# Reshaping a nanobody's interface with ribosomal protein uL18

The target was uL18, a protein of the bacterial large ribosomal subunit: MRSVKLKKEQYLRRRKRSKKPFPVSGEYRLCVYKSAKHIEAQIIDDFNQTTLVAASSKEKAFSKEKINKSELASLVGKSLSERAKAKKVKKVYFDRNGFRYHGRIKSFAEASRKGGLEF

The starting binder was a nanobody (VHH): QVQLVESGGGLVQAGGSLRLSCAASESISSFDIMGWFRQAPGPEREFVATIRKDGGRTYYRNSVKGRFTISRDNAKNTVYLQMNNMKPEDTAVYYCAALRRNRSNPARLNSYWGQGTQVTVSS

A model of the two together, with the target as the first chain:
């Protein structure tokens, strides 16, 4: 009992010490997910296991838009890139999460690049 | 399981060169991203360089650009960090790290770390 709990506590402490949200940019992962109605994205620091930036078409700011799904994806990409710029995140690895690079995913990605993300 | 073993650390004079190696217990082609981090006394661990599996794209901390080069050799199952024109501020424990997509949850990447190798740059 004590040795198992101690090993877990030691692991968590090591993880905390190594966890480092750098102010200097590293390569982060831009992960996208879409459903029938929505598109969502995160910029993730996988080495530190934290989400730096997120944007989702489920946000209230987008509920007033009378636009098609591809245009909505572009707005989410623009919003993500603006939030990324505010956190000084520029270079990312684009993870399509198994989705093909066309349609809504392409619209999202192109808007994100136009907003300053590099991938 | 996955083991990353660094080697090539040691003492070097300022202006000198050193090459670190990271040998993996599995094929390095199975990792999506590999890289190097370092931790000096006092400061927190910091990113140094990464190299992606697809296309071999590299990314560097600004303070090491032009001096350090990350590379991979799939045949030797090894990732390298060539460090040239070294400075005392490069003194740190250097860690090899790798990321691989989680098969059960493809939106996540598993992280793996080596034990570290000491690099000391004397003035």
């Amino acid at each position: 009992m004590r040795s198992v709990k101690l090993k877990k506590e030691q692991y968590l402490r090591r993880r905390k010490r190594s966890k480092k949200p750098f102010p200097v940019s590293g390569e982060y992962r831009l992960c996208v997910y879409k459903s029938a109605k929505h598109i969502e994205a995160q910029i993730i620091d996988d080495f530190n296991q934290t989400t730096l930036v997120a944007a989702s078409s489920k946000e209230k700011a987008f509920s007033k838009e009378k636009i098609n799904k591809s245009e909505l994806a572009s707005l989410v990409g623009k919003s993500l890139s603006e939030r990324a710029k505010a956190k000084k995140v520029k270079k990312v690895y684009f993870d399509r999460n198994g989705f093909r690079y066309h349609g809504r995913i392409k619209s999202f990605a192109e808007a994100s690049r136009k907003g300053g993300l590099e991938f | 399981q996955v083991q990353l073993v660094e080697s090539g650390g040691g003492l070097v004079q300022a202006g000198g060169s050193l090459r670190l190696s990271c040998a993996a217990s599995e094929s390095i082609s199975s990792f999506d991203i590999m890289g190097w981090f370092r931790q000096a006394p006092g400061p927190e661990r910091e990113f140094v360089a990464t190299i992606r599996k697809d296309g071999g794209r590299t990314y560097y901390r600004n303070s090491v650009k032009g001096r350090f080069t990350i590379s991979r050799d799939n045949a030797k199952n090894t990732v390298y960090l060539q460090m040239n024109n070294m400075k005392p501020e490069d003194t740190a424990v250097y860690y090899c790290a790798a990321l691989r997509r989680n098969r059960s949850n493809p939106a996540r990447l598993n992280s793996y770390w080596g034990q570290g190798t000491q690099v000391t740059v004397s003035s």

Numbering runs sequentially along each chain and follows no antibody scheme. Residues belong to the binder unless labelled as the target's. All structures and binding outcomes here were predicted by computer, and none was measured.

At the start, target F47 sat among the binder's I33, F37, T50, A97, L99 and W113. CDR2 faced the target loop around E27, with which R52 formed a salt bridge. CDR3 reached the target's strands, where R101 paired with target D95.

## CDR2 and the target's loops

The T50->D/Y59->F candidate's predicted affinity for the target decreased. T50 had rested against target F47, and Y59 against target S25, G26, E27 and K91. The candidate could not be placed reliably, so its contacts were unknown. An aspartate beside a hydrophobic ring may have been costly, but the effects of the two swaps could not be separated. Neither was kept.

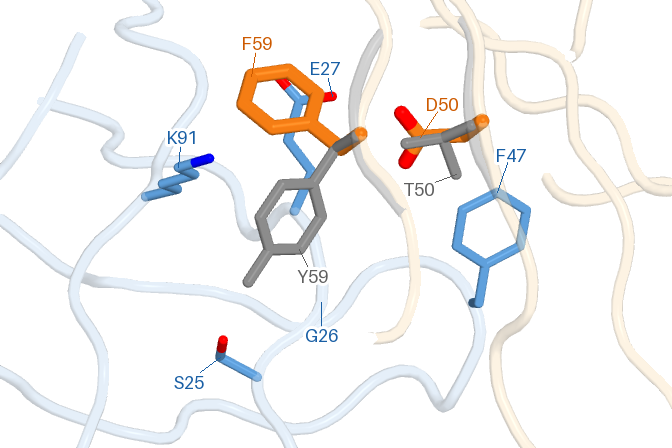
T50->D/Y59->F is laid onto the earlier pose near target S25, G26, E27, F47 and K91, with old side chains gray, new ones orange and target residues blue. Dashes in these pictures mark polar contacts in a single prediction; the description keeps to bonds found in a majority of the models.

With D54->R, predicted binding stayed about where it was. D54 had no consistent partner on the target, which may explain why reversing its charge mattered little, although the candidate's pose was uncertain. The starting design remained the best design so far.

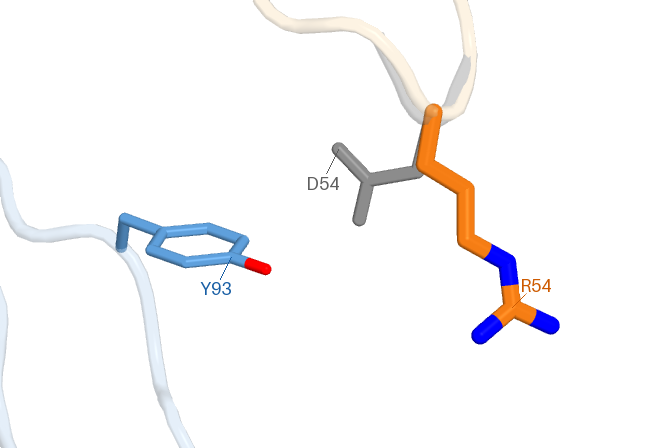
D54->R is laid onto the earlier pose beside target Y93.

## The target's strands and the neighbouring E27 loop

Under A107->M, interaction with the target was predicted to be favoured. In CDR3, A107 had offered a backbone hydrogen bond to target R29. Methionine kept that bond and, in a shifted pose, also lay against target C31 and Y33. Its long, flexible, nonpolar side chain probably covered strand surface beyond alanine's reach. The swap was carried forward.

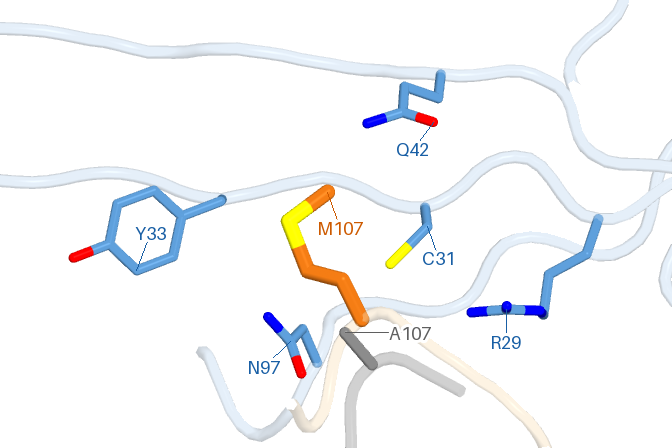
A107->M is shown with target R29, C31, Y33, Q42 and N97.

With Y59->I, the binder's modelled hold on the target tightened. Tyrosine had touched target G26 and E27, whereas isoleucine touched only E27. However, the binder moved, and hydrogen bonds appeared from R101 to target N97 and from R108 to target T51. The benefit of this CDR2 swap may therefore have arisen over in CDR3. I59 joined M107 in the best design so far.

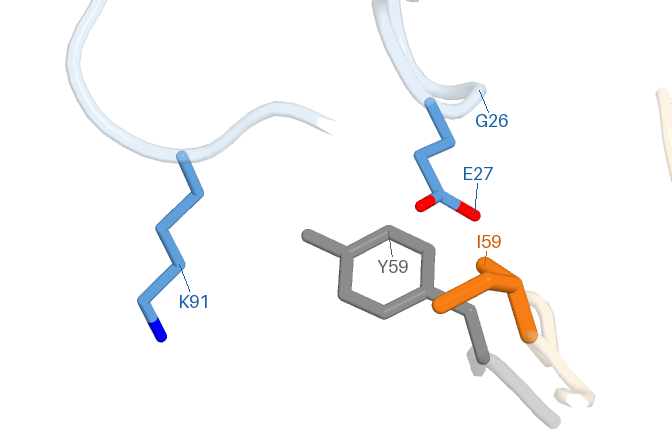
Y59->I is shown with target G26, E27 and K91.

As a variant of the best design so far, R52->Y/R108->F was predicted to be a weaker binder. Y52 still leaned on target Y93 but lacked arginine's salt bridge to target E27. F108 gave up the hydrogen bond to target T51 and only grazed target R29 and Q42, while T50 lost contact with target F47. Each swap removed a polar interaction, so either could have been responsible. Both were dropped.

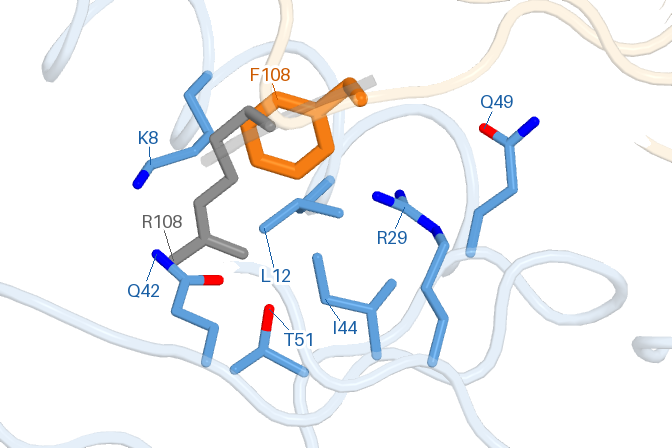
R108->F is shown near target R29, Q42, I44, Q49 and T51.

Once the binder acquired R57->Y, the complex was expected to be less stable. In CDR2, R57 had lain against target E27 and formed a salt bridge with it. Tyrosine found no lasting contact, the pose changed, and R108 lost its bond to target T51. This suggested that the glutamate was better served by a positive charge than by a neutral ring, and R57 stayed.

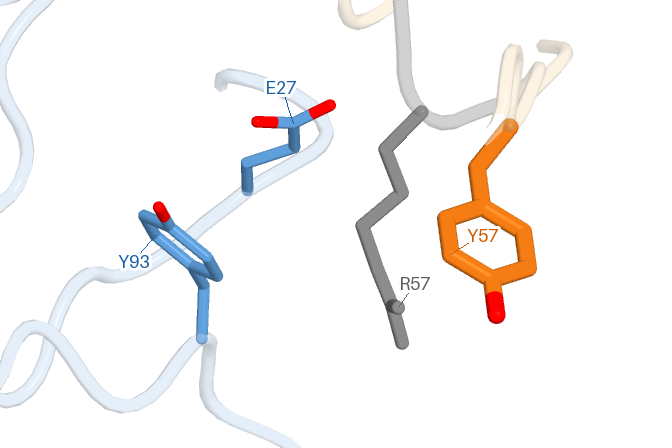
R57->Y is shown with target E27 and Y93.

The M107->S candidate's computed affinity decreased sharply. By this stage methionine lay across target C31, Y33, E40 and Q42, while its backbone bonded to target R29. The serine version yielded no trustworthy pose. Since alanine and serine both fared worse than methionine, side-chain reach and nonpolar surface seemed to matter here. M107 was retained.

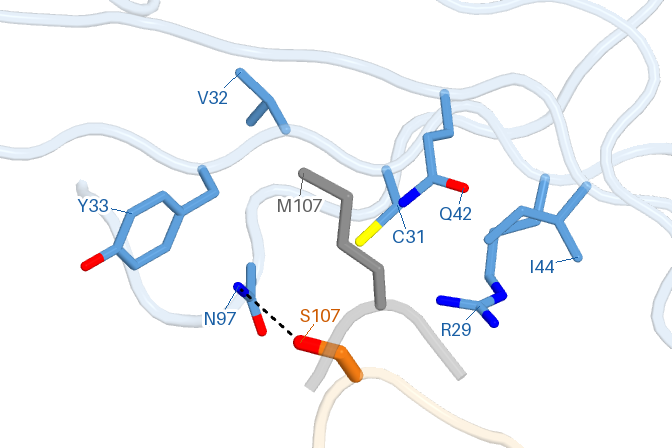
M107->S is shown near target R29, C31, V32, Y33 and Q42.

With R52->V, predicted binding went down steeply. Arginine's salt bridge to target E27 and its contact with target Y93 disappeared, and valine met target P21 in an altered pose. R57 and I59 also parted from target E27, and I33 from target F47. The long, charged side chain apparently helped position its neighbours too, and the swap was discarded.

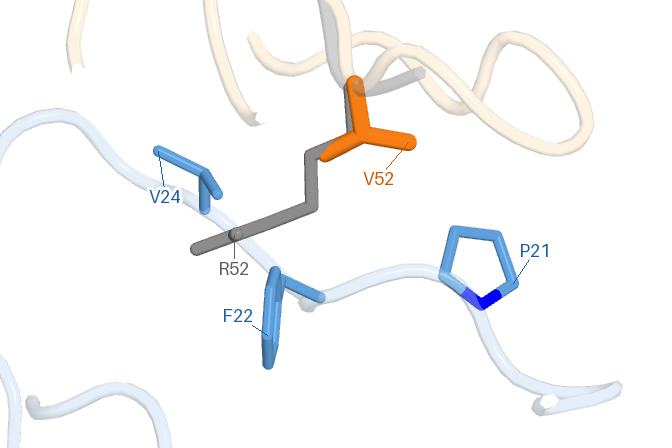
R52->V is shown with the old binder laid onto the new pose, near target P21, F22 and V24.

Under R52->L/R108->E, interaction was predicted to be strongly disfavoured. No dependable pose emerged to show what replaced the contacts of R52 with target E27 and Y93, or of R108 with target T51. Leucine cannot form a salt bridge, which fitted the earlier losses at 52, but the charge reversal at 108 could also have contributed. Both arginines stayed.

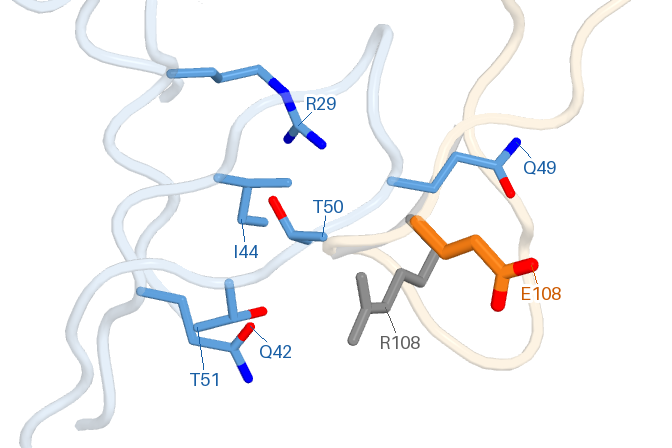
R108->E is laid onto the earlier pose near target R29, Q42, Q49 and T51.

## The target's loops at G26 and D46

With I59->F/S111->M, the binder's predicted hold tightened. F59 covered target G26 as well as E27, plausibly because a flat ring can lie close to a glycine backbone. In CDR3, S111 had only brushed target Q49, whereas methionine settled against target F47 and Q49. Both swaps added packing, so neither could take sole credit. They were carried forward together.

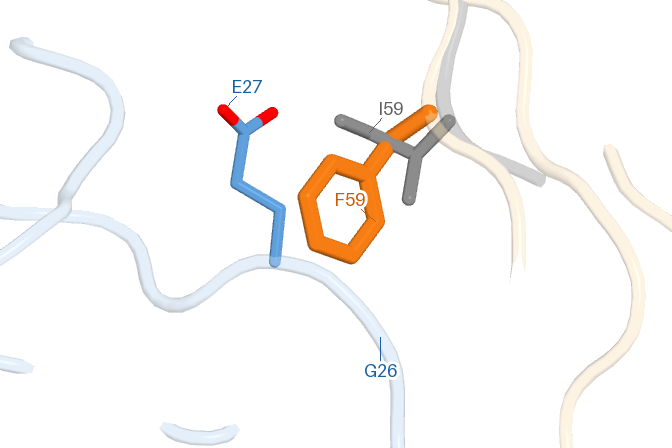
I59->F is shown with target G26 and E27.

Compared with the best design so far, L109->Y was modelled as a stronger binder. This CDR3 position pressed against target R29 and D46 both before and after, so the contacts alone did not explain the gain. A broad aromatic ring may have suited the flat, charged end of the target's arginine better than leucine did. Y109 was kept.

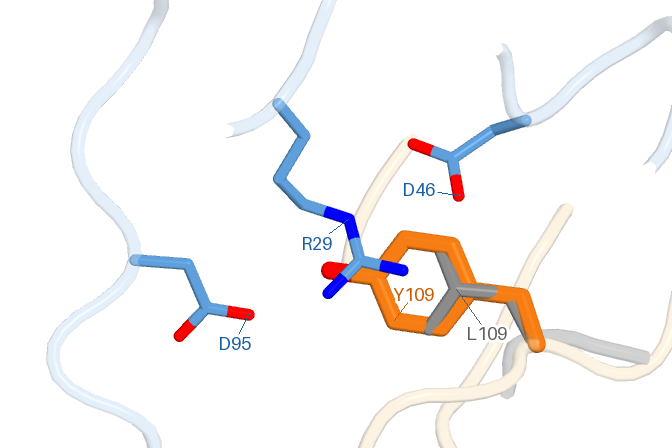
L109->Y is shown with target R29, D46 and D95.

## The CDRs and the adjoining framework

When the binder took on F59->L/R101->E, the complex was predicted to be much less stable. L59 lost the ring's contacts with target G26 and E27. R101 had bonded to target D95 and N97, but glutamate paired with target R15 instead. As the binder moved, I33, T50 and A97 met target F22.

Framework contacts present in the best design so far were also lost: E44 with target P23, R45 with target F22, and a backbone hydrogen bond between binder F47 and target V24. This candidate alone could not show which swap was responsible, and neither was kept.

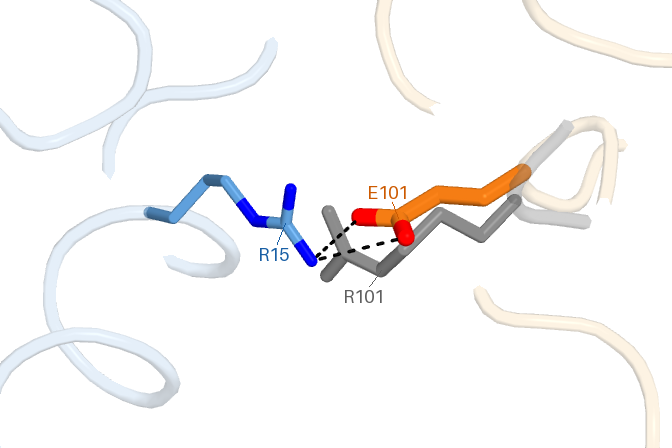
R101->E, from the double swap, is shown near target R15 with the old binder laid onto the new pose.

The R52->E candidate's predicted affinity decreased greatly. Glutamate held neither target E27 nor Y93 and found no stable alternative. The binder shifted, bringing I33 to target F22 and F59 to target P21 while losing the same framework contacts. Repulsion from target E27 was a likely contributor. R52 stayed, having outperformed every replacement despite lying near the positively charged target R29.

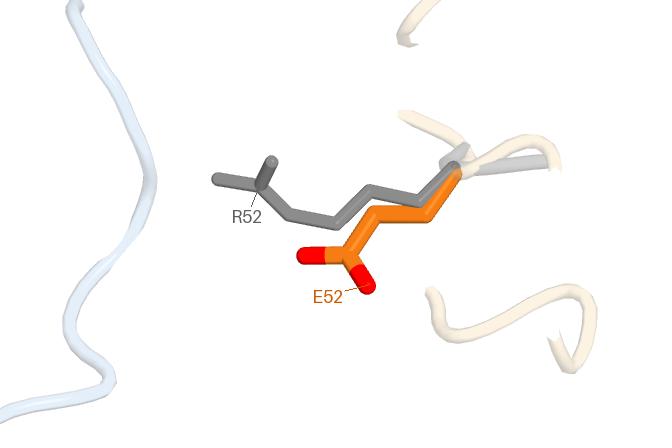
R52->E is shown with the old binder laid onto the new pose and no target residue close enough to draw.

With L99->Y, computed binding went far down. In CDR3, leucine had fitted against target D46 and F47. Tyrosine gained a hydrogen bond to target D46 but left target F47, touching target F22 and P23 in a displaced pose. T50 met target F22 and R52 met target K19, while F37, E44 and R45 lost target F47, P23 and F22, respectively. The ring was probably too bulky for the cluster around target F47, and L99 was retained.

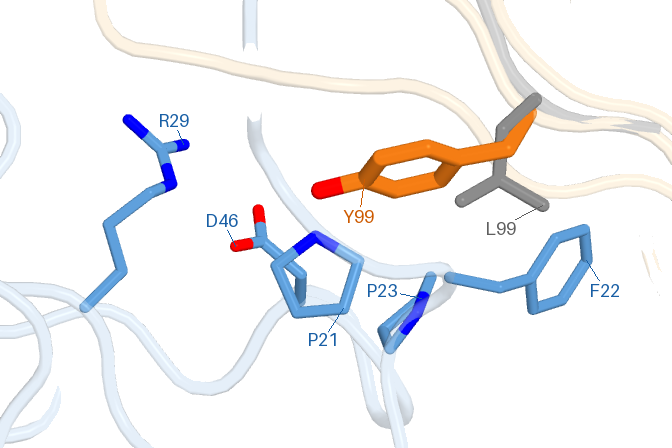
L99->Y is shown with the old binder laid onto the new pose, near target P21, F22, P23, R29 and D46.

Under Y109->H, the modelled interaction was heavily disfavoured. Histidine still touched target R29 and D46 and even added hydrogen bonds to both, although binder F47 lost its backbone bond to target V24. The local contacts did not account for so large a drop. Histidine is more polar than leucine or tyrosine, and its new bonds may not have repaid the cost of shedding water. Y109 stayed.

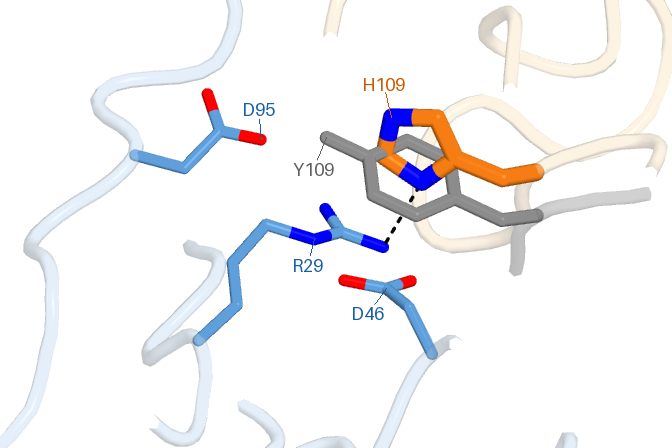
Y109->H is shown with target R29, D46 and D95.

With F59->A, the binder's expected hold loosened. Alanine no longer reached target G26 or E27. Elsewhere, E44 left target P23, binder F47 lost its bond to target V24, and R52 drew away from target R29. A larger side chain at 59 appeared to help seat this target loop, and F59 was retained.

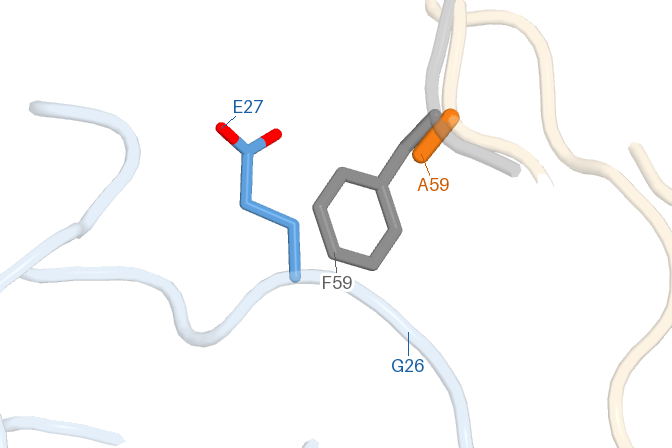
F59->A is shown with target G26 and E27.

As a single swap in the best design so far, R101->E gave a far weaker predicted binder. It again exchanged bonds to target D95 and N97 for a salt bridge to target R15. I33 moved onto target P21 and F22, T50 also met target F22, and the framework contacts of E44, R45 and F47 with target P23, F22 and V24 were lost. The charge reversal was thus enough to cause a large loss without F59->L, probably because target D95 repelled the glutamate. R101 stayed.

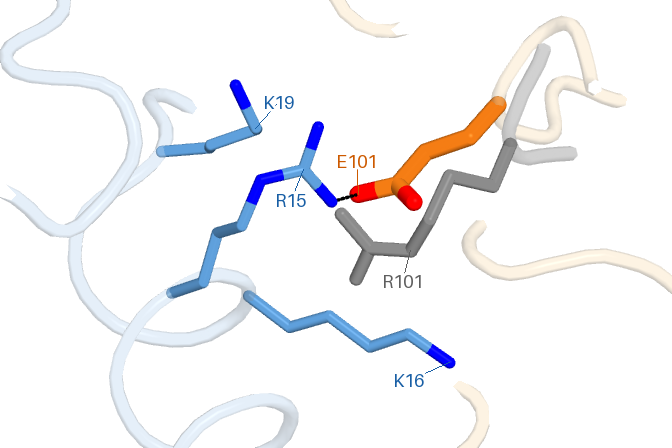
R101->E is shown with the old binder laid onto the new pose, near target R15, K16 and K19.

## The interface as a whole

The best design overall carried Y59->F/A107->M/L109->Y/S111->M and was predicted to bind far better than the start, with a confidently modelled interface: QVQLVESGGGLVQAGGSLRLSCAASESISSFDIMGWFRQAPGPEREFVATIRKDGGRTFYRNSVKGRFTISRDNAKNTVYLQMNNMKPEDTAVYYCAALRRNRSNPMRYNMYWGQGTQVTVSS

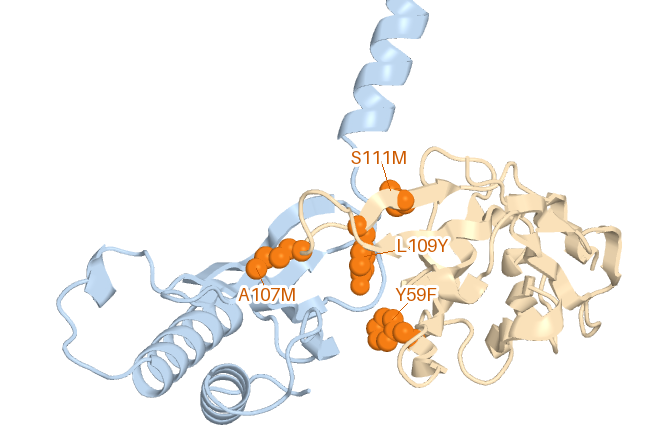
The final complex is shown with the target pale blue, the binder pale orange and the side chains that differ from the start as orange spheres.

The predictions favoured a nonpolar cradle for target F47, built from I33, F37, T50, L99, M111 and W113. Beside it, framework residues E44, R45 and F47 held the target loop from K20 to G26. The preferred packing residues were a long methionine at 107 across the target's strands, tyrosine at 109 against target R29 and D46, and a sizeable hydrophobic side chain at 59. The gain from F59 and M111 was seen only as a pair.

They also favoured arginines facing the target's acids: R52 and R57 at target E27, and R101 at target D95. The changes to avoid were removing or reversing those charges, putting very small residues at 59 or 107, enlarging L99 to tyrosine, and placing histidine at 109. New hydrogen bonds or salt bridges did not improve predicted binding when the framework lost contacts with the target loop.